# Minibinder variants against an excisionase-family DNA binding domain protein

Target sequence: MKKSTINNAYDQMFKDYPDILDVDQMSAMLGVSTKTGYKIINDGKILCIKVGRAYRIPKINVIKYLRISLCKW

Starting binder: SEKEGEREIERLVEAVARVMKRKYKKARKRGDEEEEDKVINEFIKKAVRIFKRLQKKYGYENRKKLMDILLKMLEYIVND

Co-folded model of the target and the binder:
């Protein structure tokens, strides 16, 4: 299956999420609790930054993590 | 329920995938790569519409599971 097809599938599936996410939005994308979402962040599994008390998480990095989790390219 | 919504989503998406697989195979035999891509993009659009409609109806929020369904059906369409 073409890489562009897989990329388009992810783009369309998550089109309604903003480019920069909070932990709640990231957790919803991954289908996990917010508690688990914080653990994933704190374990360093998704590259993000902390601005003040809030995490700012690039959607692209969440999708990269999800692709590994689904064992899909 | 969430399980009811998941089953309905799977059933509807599978039905669309069967139609798209026939179209894909036809385009493949003709070597019509533009039509192959069109069929794939059409399937993705239809599947996402089903997801959004049934998420609203059943309150289903698990996007990871929906992505898993989508990718499995894409593999089904392009493989023999």
């Amino acid at each position: 299956m073409k890489k562009s097809t897989i990329n388009n599938a992810y783009d369309q599936m998550f089109k309604d999420y903003p480019d920069i996410l909070d932990v709640d939005q990231m957790s919803a994308m991954l289908g996990v609790s917010t508690k688990t979402g914080y653990k994933i962040i704190n374990d360093g599994k998704i590259l993000c930054i902390k601005v003040g008390r809030a995490y700012r998480i690039p959607k692209i990095n969440v999708i990269k993590y999800l692709r590994i989790s689904l064992c899909k390219w | 329920s969430e399980k009811e919504g998941e089953r309905e989503i799977e059933r509807l998406v599978e039905a669309v995938a069967r139609v798209m697989k026939r179209k894909y195979k036809k385009a493949r035999k003709r070597g019509d790569e533009e039509e192959e891509d069109k069929v794939i993009n059409e399937f993705i659009k239809k599947a996402v519409r089903i997801f959004k409609r049934l998420q609203k109806k059943y309150g289903y929020e698990n996007r990871k599971k929906l992505m898993d369904i989508l990718l499995k059906m894409l593999e089904y369409i392009v493989n023999d």

All structures and binding effects were computed rather than measured.

## Helices 2 and 3 along target N8 to M13

The first design combined V48I and L71A. Binder V48, on helix 2, had rested against target Q12, and binder L71, on helix 3, against target Y10 and K72. Relative to the start, the pair lowered predicted affinity and was dropped. No reliable complex was obtained, and neither change could be blamed individually.

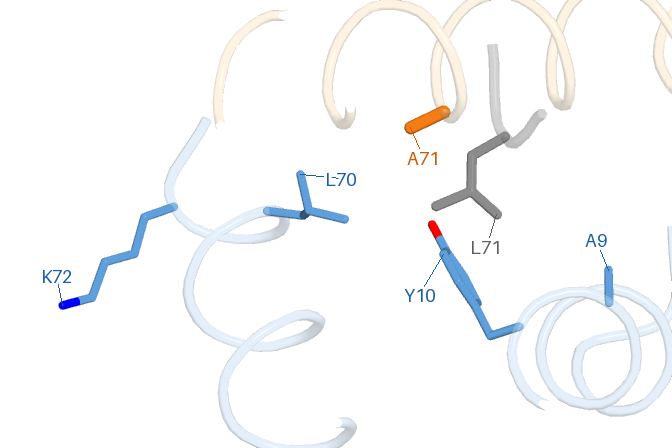
L71A with target A9, Y10, L70 and K72, showing the old side chain in gray, the new one in orange and target residues in blue. The close-ups each come from a single predicted structure, whose polar contacts are dashed; the text follows the consensus of the predictions, so the two can differ.

L66F enlarged a binder leucine on helix 3 that lay against target M13. Modelled binding got worse, and leucine stayed. The variant's placement was uncertain, though a rigid ring may have been too bulky beside that methionine.

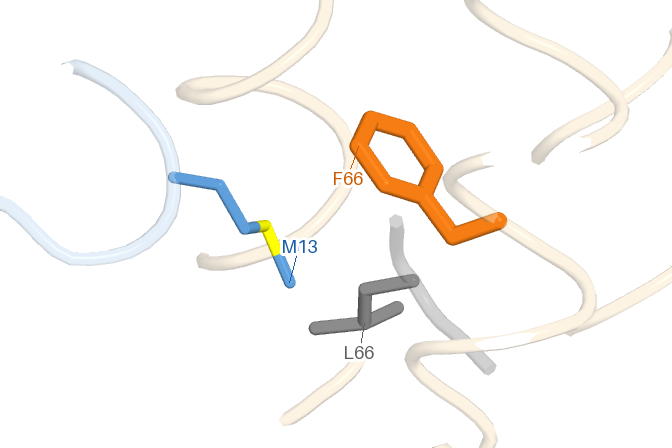
Binder L66F beside target M13.

Next came N41Y with L70M. Binder N41 had hydrogen-bonded to target N8, and binder L70 had touched target A9. This variant lost predicted affinity and was set aside. Both changes altered side-chain reach, but without a dependable structure or separate tests, the cause remained open.

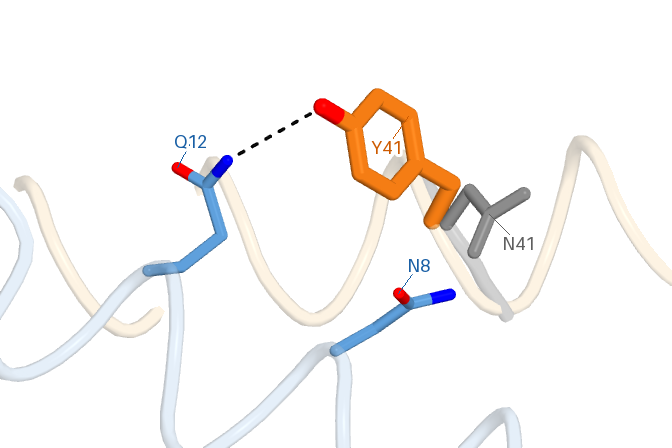
N41Y with target N8 and Q12.

## The start of helix 3

R63G removed a binder arginine that had hydrogen-bonded to the backbone of target M13, formed a salt bridge with target D16 and leaned on target F14, Y17 and M29. Predicted binding after the change was greatly improved, making this the best design so far. G63 made a backbone-to-backbone hydrogen bond with target A28, while binder K52 took over the salt bridge to D16. Losing the side chain probably let the two main chains approach each other, outweighing everything the arginine had touched.

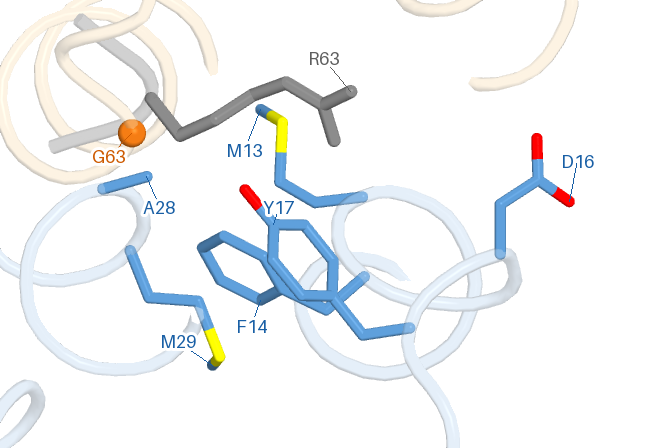
R63G with target M13, F14, D16, Y17, A28 and M29.

## Side chains facing target A9, Q12 and M13

With G63 carried forward, I44M altered a helix 2 residue seated against target A9 and Q12. Compared with the best design so far, it sharply lowered predicted affinity and was discarded. No trustworthy bound arrangement emerged. Compact, branched isoleucine may have fitted this spot more snugly than a longer, flexible methionine.

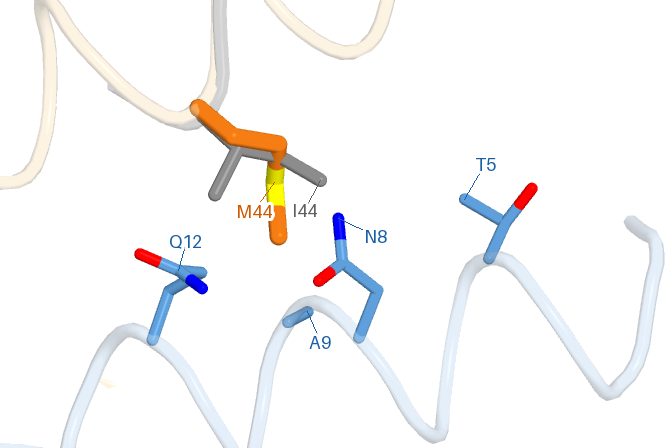
I44M laid onto the earlier design's pose, with target T5, N8, A9 and Q12.

L66A trimmed the binder leucine touching target M13. Here, computed binding got much worse, so leucine remained. Alanine had no consistent target contact, and the binder sat differently, suggesting that this position needed enough length to reach M13.

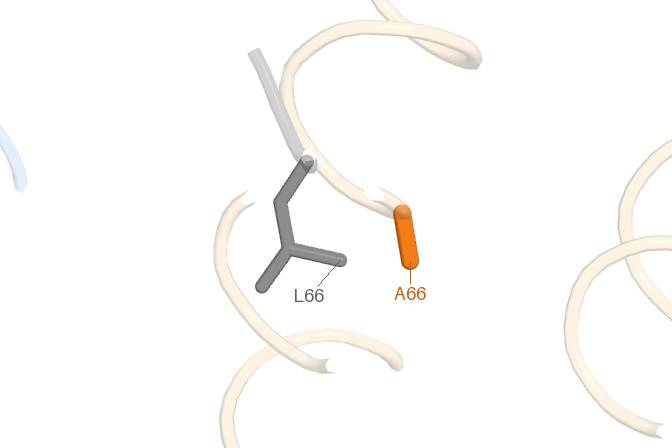
Binder L66A, with the old binder laid onto the new pose.

## Binder position 64

K64W replaced a helix 3 lysine that lay along target L30, L66 and L70, hydrogen-bonded to target S69 and shared a backbone hydrogen bond with target M29. The variant lost a great deal of predicted affinity and was not kept. Tryptophan retained the backbone bond and the contacts with target L66 and L70, but lost L30 and S69. A broad ring apparently could not replace lysine's slender hydrocarbon stem and polar tip.

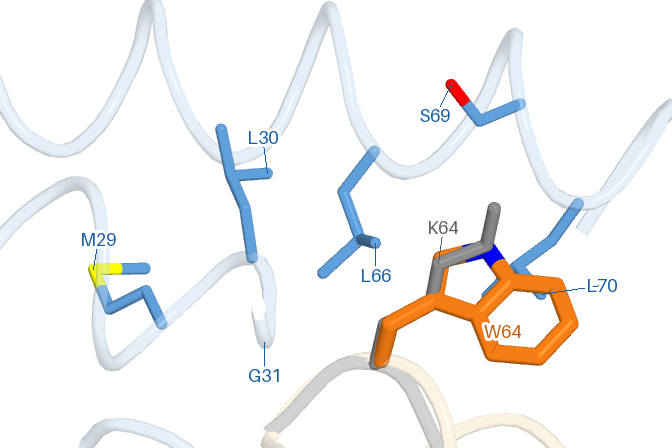
K64W with target M29, L30, G31, L66, S69 and L70.

K64I put a shorter, branched residue in place of the same lysine. Predicted binding afterward was strongly reduced, and K64 stayed. Isoleucine touched only target L66. Binder E61 gained a backbone hydrogen bond to target G31, but binder N62, G63 and M67 lost their respective contacts with target G31, A28 and F14. Branching near the main chain may have shifted this whole stretch.

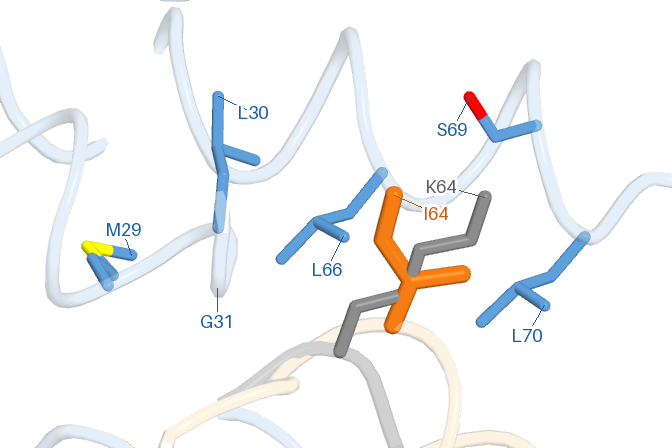
K64I with target M29, L30, G31, L66, S69 and L70.

## Around target M13 and A28

F51M and L66N together changed two binder residues that met target M13, from helix 2 and helix 3 respectively. With the R63G design as the baseline, they raised predicted affinity, and both were carried forward. Each new residue still touched M13, now joined by binder V48. Binder E61 reached target A28, and binder G63 added a backbone hydrogen bond to target M29. Less bulk around M13 may have allowed closer seating, although neither change could be credited alone.

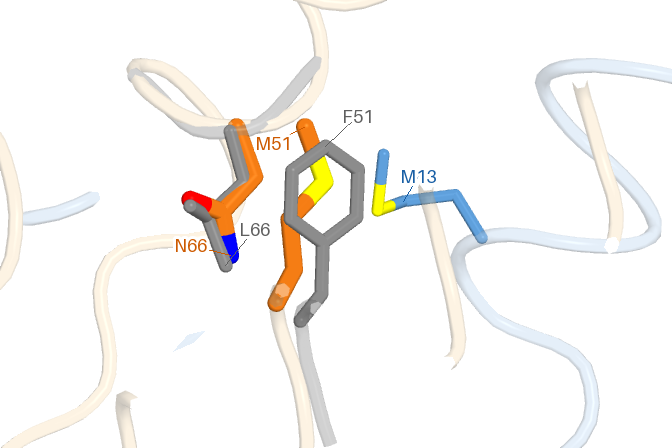
Binder F51M and L66N around target M13.

E61M replaced the glutamate in the binder loop before helix 3, which had been resting on target A28. Modelled binding got far worse, and E61 was retained. The complex was too uncertain to explain this, though a charged residue may suit a partly exposed loop better than a nonpolar one.

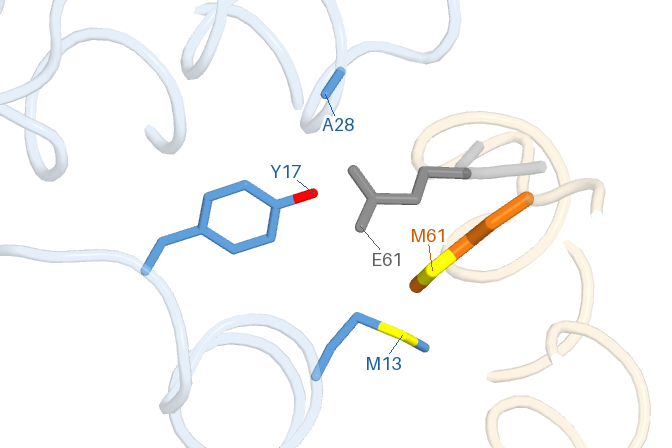
E61M with target M13, Y17 and A28.

M51I exchanged the binder methionine against target M13 for isoleucine. The variant roughly kept its predicted affinity, so M51 stayed in the best design so far. Isoleucine also reached M13, suggesting that either medium-sized nonpolar side chain could serve.

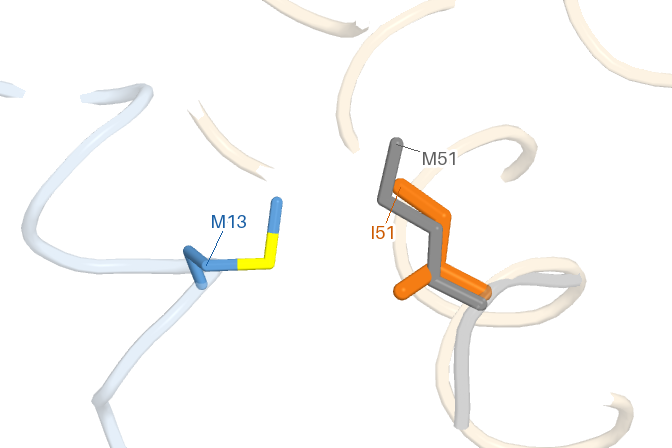
M51I beside target M13.

## Helix 2 near target T5

I40L reshaped a binder residue that had only grazed target T5. Predicted binding after this change was improved, and L40 joined the best design so far. Leucine settled against T5, probably because branching farther from the backbone brought its methyl groups within reach of the threonine.

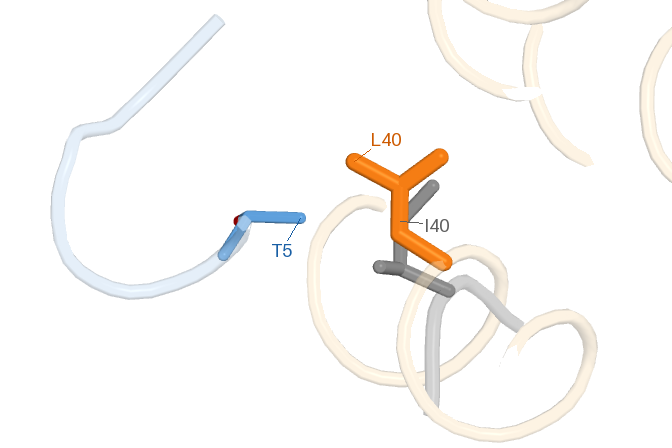
I40L beside target T5.

## Along helix 3

G63N added a side chain to the binder glycine whose backbone bonded to target A28 and M29. Against the best design so far, it lowered predicted affinity steeply and was dropped. Asparagine touched target F14 and M29 and hydrogen-bonded to target Y17, but the backbone bonds disappeared. Binder E61 and N62 also came away from target A28 and G31. As with arginine, a side chain here seemed to hold the main chains apart.

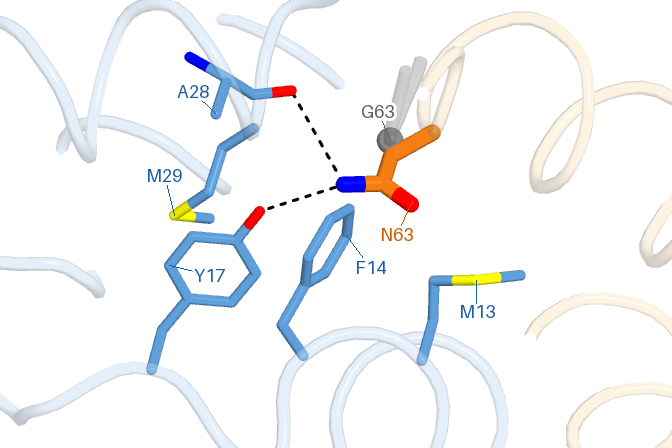
G63N with target M13, F14, Y17, A28 and M29.

L71E placed a charge where the binder leucine had lightly brushed target Y10 and L70. Computed binding got much worse, and L71 remained. Glutamate hydrogen-bonded to Y10, while binder L70 lost its contact with target M13. The new bond may not have repaid that loss and the cost of drawing a carboxylate out of water.

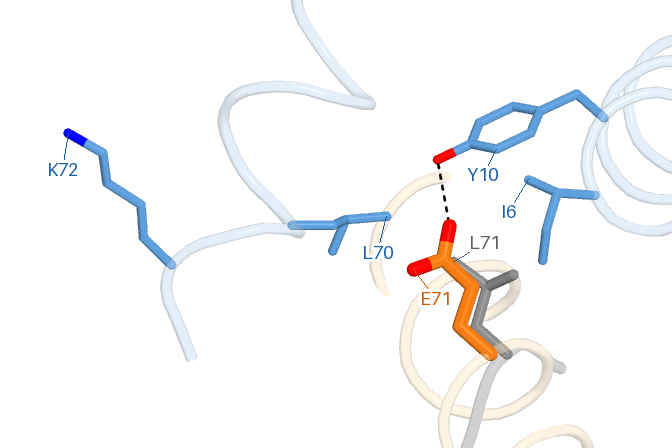
L71E with target I6, Y10, L70 and K72.

## The middle of helix 2

V39I enlarged a binder residue with no persistent target contact. This variant held about the same predicted affinity and was not adopted. Isoleucine likewise made no lasting contact, which probably explained the indifference.

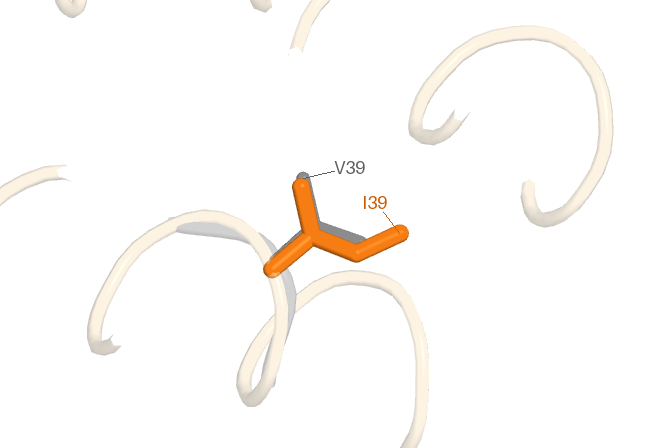
V39I on binder helix 2.

I44Q introduced an amide where the binder isoleucine met target A9 and Q12. Predicted binding was then greatly reduced, and I44 stayed. The binder could not be placed reliably. Since nonpolar methionine had also fared badly, the preference plausibly involved isoleucine's shape and not just its hydrophobicity.

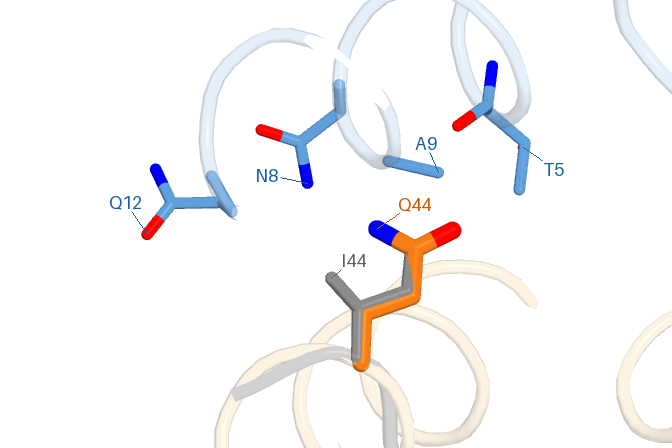
I44Q laid onto the earlier design's pose, with target T5, N8, A9 and Q12.

## The loop and the middle of helix 3

E61L was paired with M67E. Binder E61 had touched target A28, and binder M67 had nestled among target A9, Y10, M13, F14 and L70. Relative to the best design so far, the pair lowered predicted affinity by a wide margin and was discarded. No credible complex resulted. Burying a charge in that nonpolar patch was a plausible cause, but E61M had been damaging alone, so either change could have contributed.

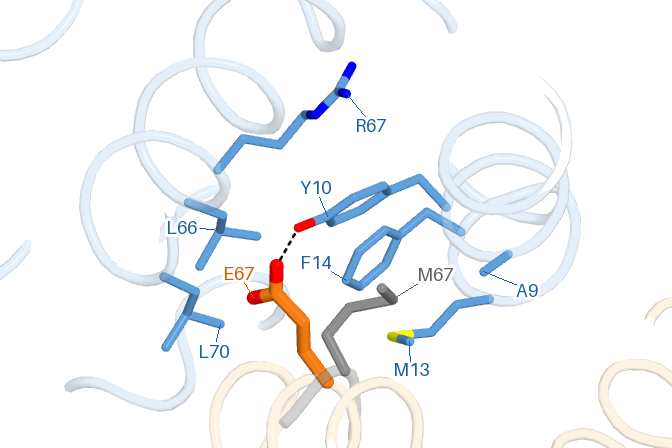
M67E with target A9, Y10, M13, F14, L66, R67 and L70.

## The whole interface

The best design overall carried I40L, F51M, R63G and L66N, and its predicted binding was far better than that of the start.

Final binder: SEKEGEREIERLVEAVARVMKRKYKKARKRGDEEEEDKVLNEFIKKAVRIMKRLQKKYGYENGKKNMDILLKMLEYIVND

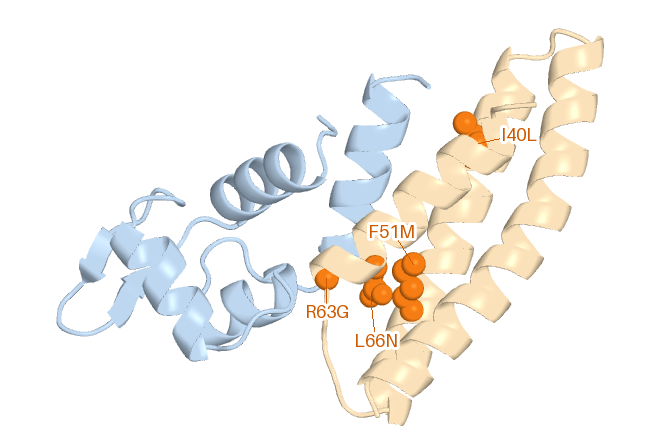
The final complex, with the target in pale blue, the binder in pale orange and side chains that differ from the start as orange spheres.

The predictions favored close backbone contact with target A28 and M29, with glycine at binder position 63, glutamate at 61 and lysine at 64. For nonpolar packing, they favored binder L40 against target T5, binder I44 against target A9 and Q12, and methionine or isoleucine at binder position 51 against target M13. Binder position 66 did best with a medium-sized side chain that still reached M13, with asparagine introduced only alongside F51M.

The favored design also kept binder M67 in the target's hydrophobic patch and leucine at binder position 71. Binder D37, K52 and E75 formed salt bridges with target K2, D16 and K72, and binder N41 hydrogen-bonded to target N8, although none of these polar residues was varied alone.

The predictions disfavored arginine or asparagine at binder position 63, tryptophan or isoleucine at 64, longer flexible residues at 44, methionine at 61, very small or aromatic residues at 66, and negative charge at 71 and possibly 67.